# Editing a minibinder against hemoglobin-like protein YjbI

Our target is the hemoglobin-like protein YjbI from Hyphomicrobiales.

Target sequence: MNEVVQKGRSLYHELGGEEAIRRLVDIFYDIVEQDEDAAELHLLHRRGHGVAHSREEQFNYLCGFFGGPSYYVQKHGHSRLKEIHEHVAIGPELRDLWLKCMRQAVDKAELPERLQDLILRHFTFAAETTRNRE

Starting binder: NNLDYYSEEFVEETLEEVQEMVKNSSSKFLKKMSKDTLREMVVVMISLSDDSMSEEQAKERIVEAFGQGILL

The two are predicted to dock like this:
Amino acid sequence: MNEVVQKGRSLYHELGGEEAIRRLVDIFYDIVEQDEDAAELHLLHRRGHGVAHSREEQFNYLCGFFGGPSYYVQKHGHSRLKEIHEHVAIGPELRDLWLKCMRQAVDKAELPERLQDLILRHFTFAAETTRNRE
Amino acid sequence: NNLDYYSEEFVEETLEEVQEMVKNSSSKFLKKMSKDTLREMVVVMISLSDDSMSEEQAKERIVEAFGQGILL
């Protein structure tokens, strides 16, 4: 059926560009801060550079993650998740908690319905790639 | 027409490398992803490729991205 693959609009553009990514990230971190089920993830951020820092870093990262502006690379020189997270212990429980929060955020972010499952599959692959503990 | 395309052969070659990566992984989590799911992800990453890259360069970067958790 598809003998060729059309290059074209990025997933970033199809999701709604910078405004959509900002909305997704803000909803995600609101869930992390406010949902008692996310307490372990919230604590992890508080022990680090804080949630406000993470909101900006995640926004910068996800813009490039979906094919938009590479803000994170511009600031840090690379965007390799394994290296970014190598000093943080991430086991299956934290991976799954992150994905649970992100699934809730995707549900609320007013993203095109046809794309929600696709981006969650990308998030799933990326989250497991980042896992560094059994 | 002026649209840029990648061949189906390129898509399948890239998918095979990603599948080999998943097969060699110890992650049960990744091994649950179907071939169809991985193909859709590969197609998305190909669509994000820089027009200036050769197919070989794009394949290498896409496979690396799966292994390091990035998109192009």

Every structure and binding effect here is a computer prediction, with nothing measured.

## Round 1: Glu3 and Ser44

We begin with glutamate in place of the binder's Leu3 and serine in place of Val44. The modelled interaction gets much stronger, and this becomes the current lead.

Valine lies against the target's Leu11, Leu118 and His122. Serine keeps both leucines and hydrogen-bonds to the histidine, which plausibly prefers a polar partner. Position 3 gives up target Gln6 and only grazes Lys7. Serine offers the likelier explanation, but the edits arrive together.

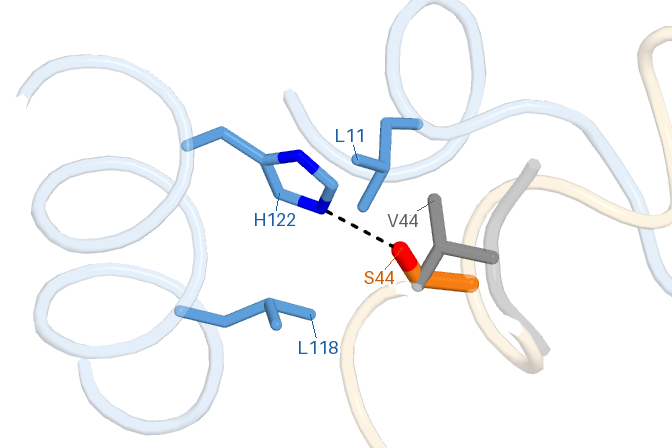
Serine in place of Val44 beside target Leu11, Leu118 and His122, with the old side chain gray, the new orange and target residues blue. Dashes in these pictures mark polar contacts in a single prediction; the text follows the consensus of the predictions, so the two can differ.

## Round 2: Arg30, Arg40, Ala47 and Lys71

Next come arginine in place of both Leu30 and Glu40, alanine in place of Ser47 and lysine in place of Leu71. This is expected to be a far weaker binder than the current lead.

Its placement is too uncertain to read contacts from. In the lead, Leu30 rests on the target's Phe125, Glu40 on its Leu118, and Leu71 on its Tyr61 and Leu81, so positive charges may suit these greasy surfaces poorly.

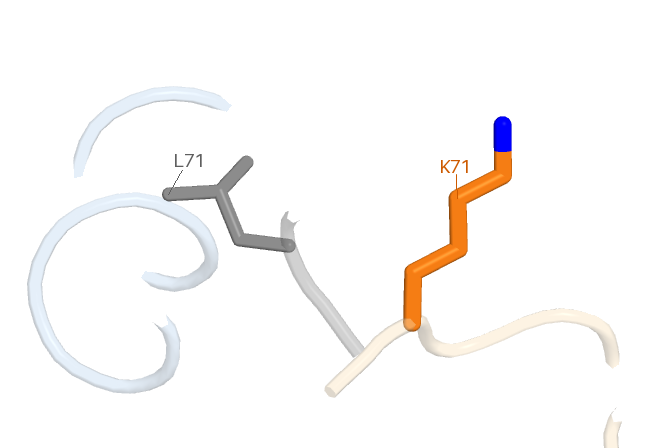
Lysine in place of Leu71, with the old binder overlaid on the new pose and no target residue near enough to draw.

## Round 3: Ile33 and Phe72

Now take isoleucine in place of Met33 and phenylalanine in place of Leu72. The pair is predicted to be harmless but no help, so the lead stays.

The larger ring keeps leucine's target partners, including Ile90 and Trp98, and adds Arg95 and Ala127. Isoleucine, however, loses target Thr124 and nearly loses Phe125. Gain and loss may cancel.

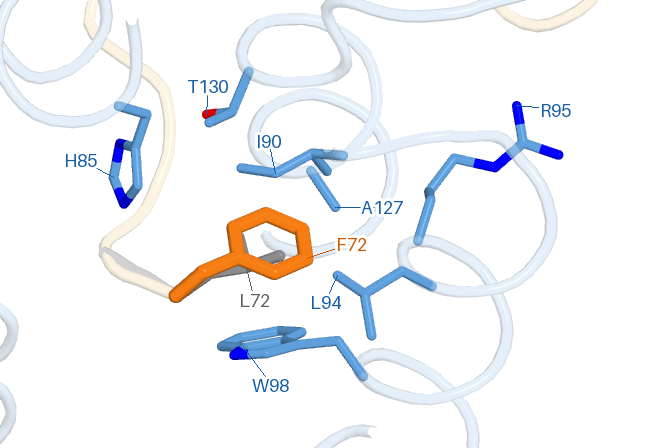
Phenylalanine in place of Leu72, among target His85, Ile90, Arg95, Trp98 and Ala127.

## Round 4: Arg8 and His30

Arginine in place of Glu8, with histidine in place of Leu30, is expected to reduce affinity sharply.

Arginine merely brushes the target's N-terminus. Histidine retains target Phe125 and Glu128, and even hydrogen-bonds to the Phe125 backbone. But the binder's Met33 leaves target Thr124, and binder Leu38 leaves Phe125. Perhaps a new bond cannot repay the disturbed hydrophobic packing.

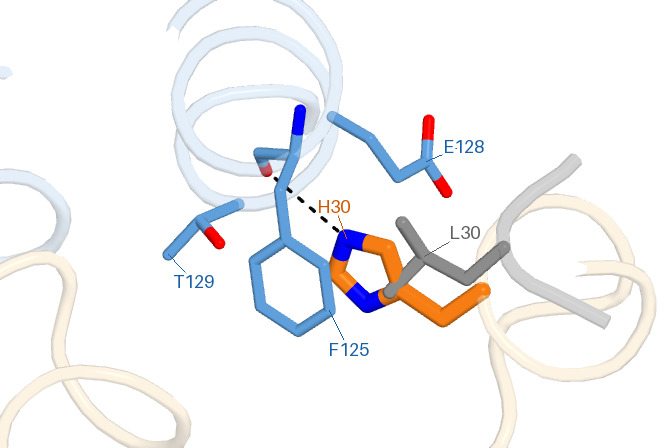
Histidine in place of Leu30, beside target Phe125, Glu128 and Thr129.

## Round 5: Trp69 and Gln72

Here we have tryptophan in place of Gly69 and glutamine in place of Leu72. The result is computed to be strongly unfavorable.

No reliable pose emerges. In the lead, the glycine backbone bonds to target Tyr61, and leucine nestles among target Ile90, Leu94 and Trp98. Bulk at the first site or polarity at the second could unseat the tail.

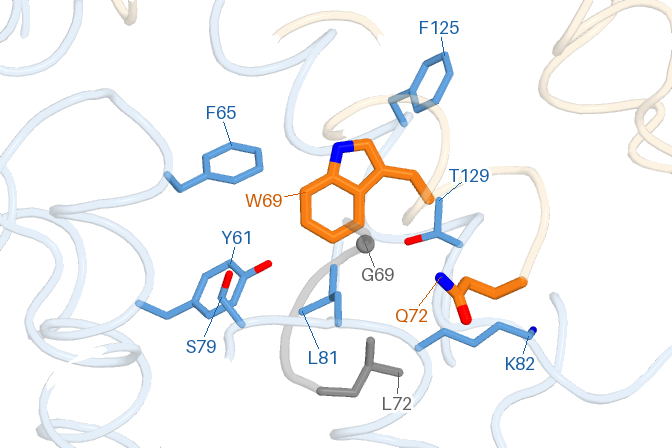
Tryptophan in place of Gly69 and glutamine in place of Leu72, with the old binder overlaid, near target Tyr61, Phe65, Leu81 and Phe125.

## Round 6: Glu4, Ile29, Val44 and Pro71

This round puts glutamate in place of Asp4, isoleucine in place of Phe29, valine in place of Ser44 and proline in place of Leu71. The modelled interaction gets much weaker.

Valine forfeits the hydrogen bond to target His122, isoleucine loses target Leu99, and glutamate makes only glancing contacts. The tail shifts too, with proline meeting target Phe65 instead of Gln58, Tyr61 and Leu81. This round alone cannot assign the blame.

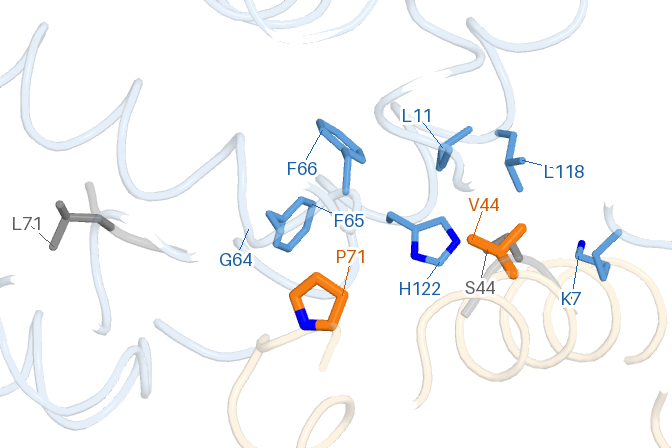
Proline in place of Leu71 and valine in place of Ser44, with the old binder overlaid, near target Phe65, Leu118 and His122.

## Round 7: Asp6 and His27

Aspartate in place of Tyr6 and histidine in place of Ser27 are together predicted to be very harmful.

The new pose is uncertain, so we reason from the lead, where tyrosine skims target Val4 and Val5 and serine hydrogen-bonds to target Glu128. Histidine may be too large to preserve that bond, and aspartate is generally a poor fit for a strand.

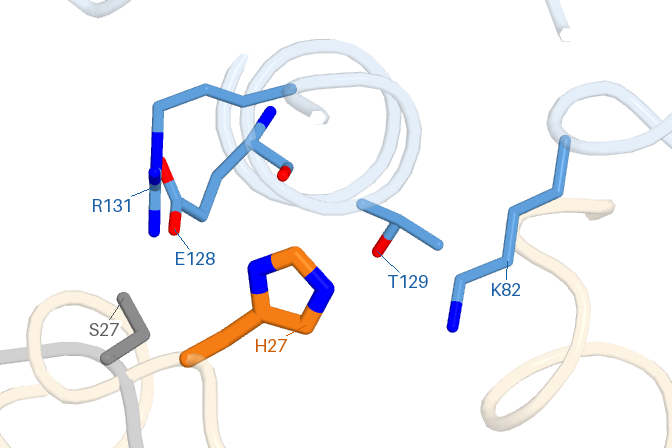
Histidine in place of Ser27, with target Lys82, Glu128, Thr129 and Arg131.

## Round 8: Glu5 and Pro71

With glutamate in place of Tyr5 and proline in place of Leu71, expected affinity hardly moves, and we keep the current lead.

Position 5 trades target Val4 for Gln6. This time proline preserves leucine's backbone bond to target Gln58 and its packing against Tyr61 and Leu81, suggesting that the site can accommodate the ring.

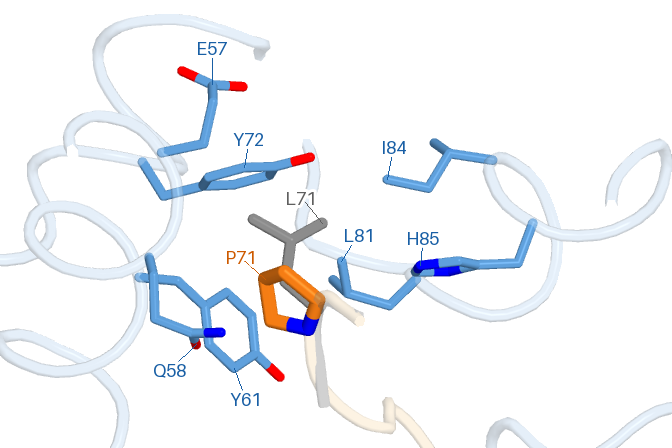
Proline in place of Leu71, beside target Gln58, Tyr61 and Leu81.

## Round 9: Gln6 and Leu21

Consider glutamine in place of Tyr6 and leucine in place of Met21. The design is expected to be a much weaker binder.

Glutamine reaches target Lys7, while leucine loses methionine's faint touch on target Phe125. Elsewhere, binder Tyr5 and Ser44 lose target Val4 and Leu11, respectively. These modest shifts do not readily explain so large a drop.

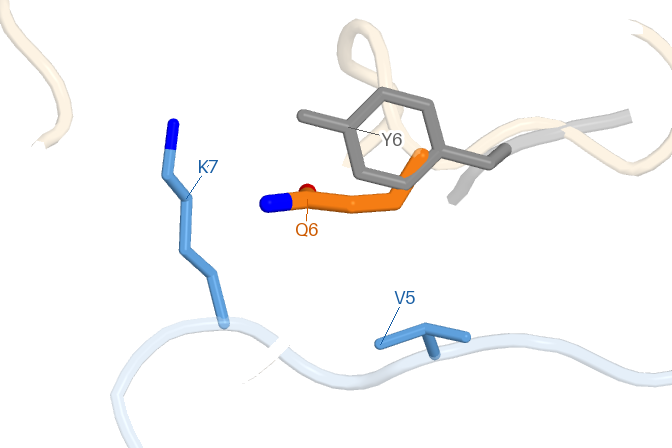
Glutamine in place of Tyr6, near target Val5 and Lys7.

## Round 10: Glu4 and Pro71

Glutamate in place of Asp4, with proline in place of Leu71, is expected to enhance affinity. Both edits enter the current lead.

Aspartate has no stable partner, whereas the longer glutamate forms a salt bridge with target Lys7, alongside a backbone hydrogen bond. Proline holds target Gln58, Tyr61 and Leu81, and may stiffen the tail. Since round 6 also contains both edits, its loss points toward Ile29, Val44 or their combination.

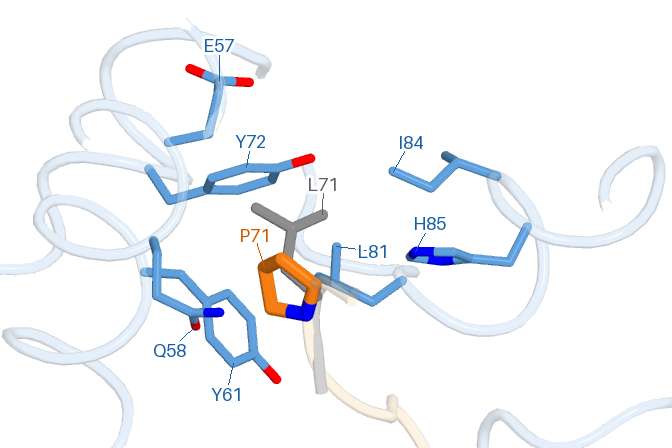
Proline in place of Leu71, among target Glu57, Gln58, Tyr61 and Leu81.

## Round 11: Ile29, Glu43, Leu46 and Val49

Now we see isoleucine in place of Phe29, glutamate in place of Val43, leucine in place of Ile46 and valine in place of Ser49. The set is computed to be favorable and becomes the current lead.

The binder's Glu43 and Leu46 both settle against target Val5, possibly securing that strand, and Val49 keeps the backbone bond to target Lys7. Isoleucine retains only Arg95 of phenylalanine's target partners. No single edit earns the credit, but isoleucine seems tolerable, making Val44 the stronger suspect in round 6.

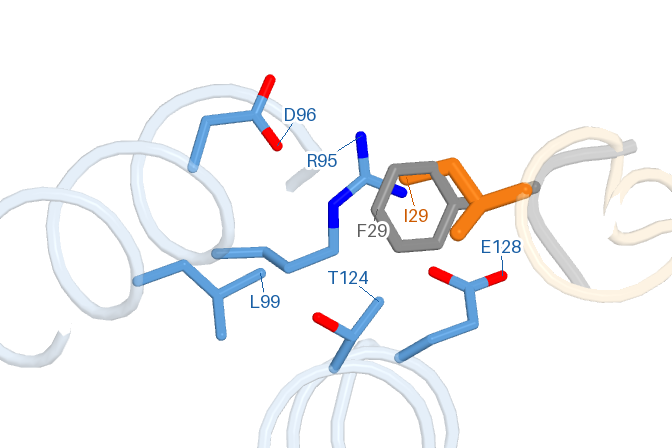
Isoleucine in place of Phe29, with target Arg95, Leu99, Thr124 and Glu128.

## Round 12: Asn7 and Ile44

With asparagine in place of Ser7 and isoleucine in place of Ser44, the modelled interaction gets far weaker.

Position 7 remains peripheral. Isoleucine touches target Leu118 but loses Leu11 and the bond to His122, and binder Glu4 loses its salt bridge. As with valine, a branched hydrophobic side chain seems to serve position 44 less well than serine.

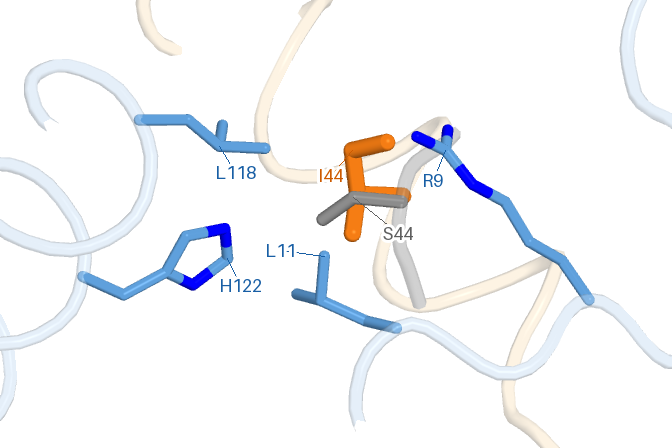
Isoleucine in place of Ser44, near target Arg9, Leu11, Leu118 and His122.

## Round 13: Tyr40, His45, Trp47 and Gln49

Next are tyrosine in place of Glu40, histidine in place of Met45, tryptophan in place of Ser47 and glutamine in place of Val49. Together they are expected to reduce affinity greatly.

Tyrosine still meets target Leu118, and histidine still meets target His122. Position 47 swaps target Ser10 for Val5 and Arg9, while glutamine loses the backbone bond to target Lys7. The bulky tryptophan might be displacing the neighboring loop.

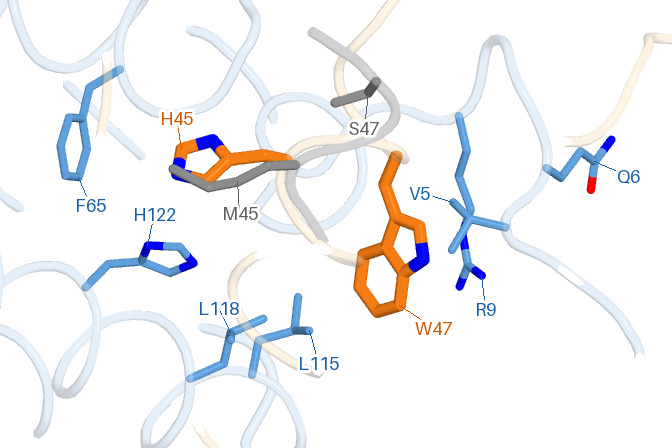
Tryptophan in place of Ser47 and histidine in place of Met45, near target Val5, Arg9 and His122.

## Round 14: Glu5, Tyr29, Lys45 and Arg46

This design has glutamate in place of Tyr5, tyrosine in place of Ile29, lysine in place of Met45 and arginine in place of Leu46. It is computed to be highly unfavorable.

Tyrosine adds target Thr124 and Glu128, and lysine stays on target His122. But positions 5 and 46 let go of the target's N-terminal strand, and binder Glu4 releases target Lys7. That loosening probably outweighs the added packing.

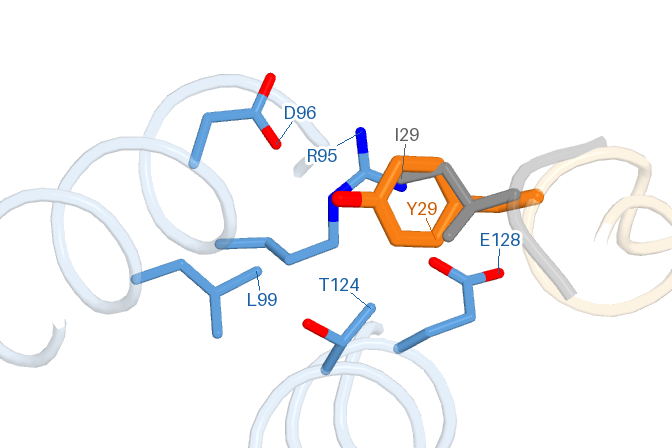
Tyrosine in place of Ile29, beside target Arg95, Thr124 and Glu128.

## Round 15: Phe49 and Thr70

Phenylalanine in place of Val49, with threonine in place of Ile70, is predicted to be severely harmful.

Position 49 shifts its backbone bond from target Lys7 to Gly8. Isoleucine fills a target pocket lined by Tyr61, Leu62, Trp98 and Phe123, whereas threonine only grazes Tyr61 and Ser79. The smaller, polar side chain likely cannot anchor the tail there.

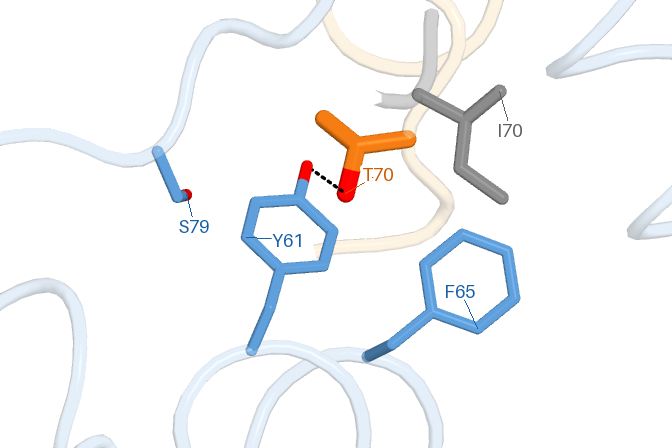
Threonine in place of Ile70, with the old binder overlaid, near target Tyr61, Phe65 and Ser79.

## Round 16: Val21 and His71

Take valine in place of Met21 and histidine in place of Pro71. The modelled interaction is about as strong as before, so the lead stands.

Position 71 keeps its backbone bond to target Gln58 and gains one to Trp98. Against that, valine loses target Phe125, and binder Ile70 sheds part of its pocket. The trade appears even.

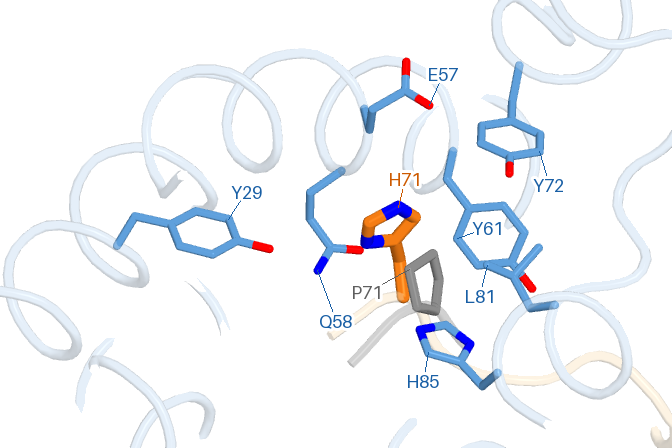
Histidine in place of Pro71, near target Glu57, Gln58, Tyr61 and Leu81.

## Round 17: Leu14, Ile22, Glu37 and Lys67

Here come leucine in place of Thr14, isoleucine in place of Val22, glutamate in place of Thr37 and lysine in place of Gly67. They are computed to be roughly neutral and are not kept.

Positions 14 and 67 barely engage the target either way, and isoleucine inherits valine's contact with target Phe125. Glutamate leans on target Arg121 as threonine does, with no salt bridge appearing.

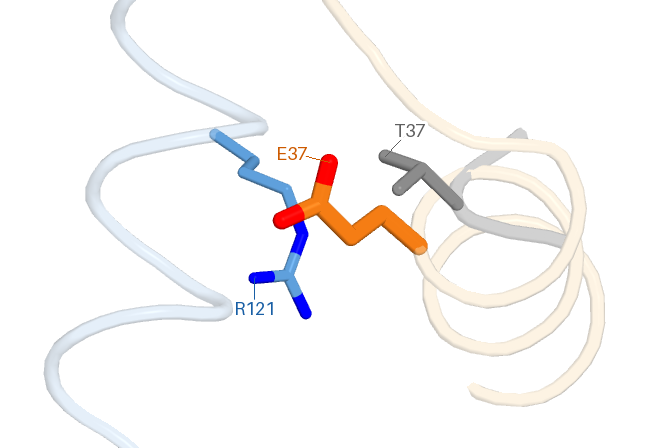
Glutamate in place of Thr37, beside target Arg121.

## Round 18: Glu37 and Glu68

Glutamate in place of both Thr37 and Gln68 is expected to leave affinity essentially unchanged, and the lead stays.

Position 37 again rests on target Arg121. Position 68 loses its hydrogen bond to target Ser79, which suggests that this bond is dispensable.

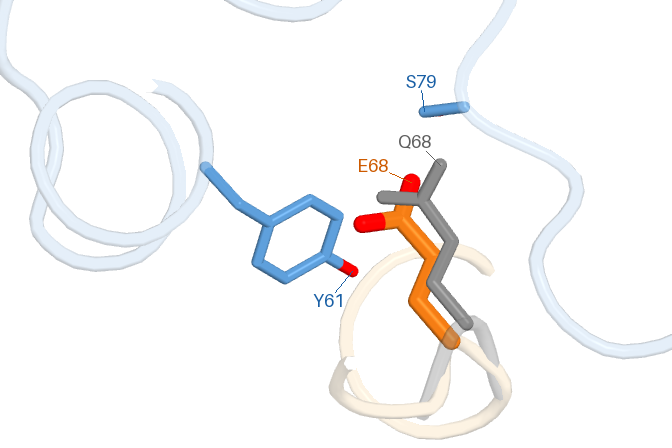
Glutamate in place of Gln68, near target Tyr61 and Ser79.

## What the predictions favor

The best design comes from round 11, carries the edits of rounds 1, 10 and 11, and is expected to be a much stronger binder than the start.

Final binder: NNEEYYSEEFVEETLEEVQEMVKNSSSKILKKMSKDTLREMVESMLSLVDDSMSEEQAKERIVEAFGQGIPL

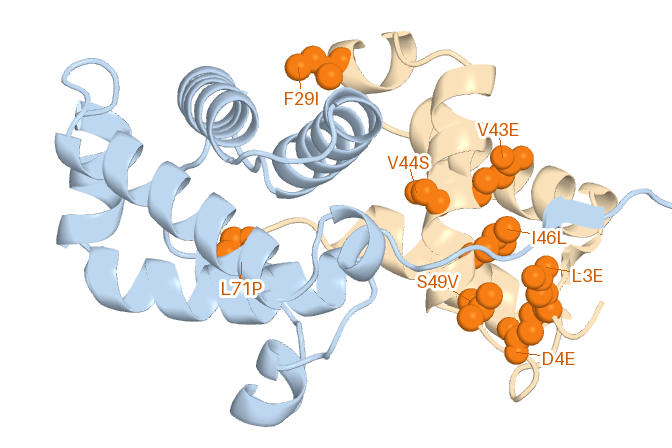
The whole final complex, with the target pale blue, the binder pale orange and side chains that differ from the start as orange spheres.

So what does this target want? The predictions favor a hydrophobic binder tail, with Ile70 in the pocket around target Tyr61 and Trp98, followed by proline and a large nonpolar residue. They also favor nonpolar side chains, such as the binder's Leu30, Leu38 and Met41, around target Phe125.

Polar contacts matter at particular spots: a small hydrogen-bonding serine at binder position 44 facing target His122, and glutamate at 4 reaching target Lys7. Nearby, binder Tyr6 and Leu46 lie along the target's N-terminal strand.

Because the edits come in groups, the warnings are inferences. The predictions favor avoiding branched hydrophobic residues at binder position 44, polar or charged ones at 30, 46, 70 and 72, and bulky rings at 47 and 69.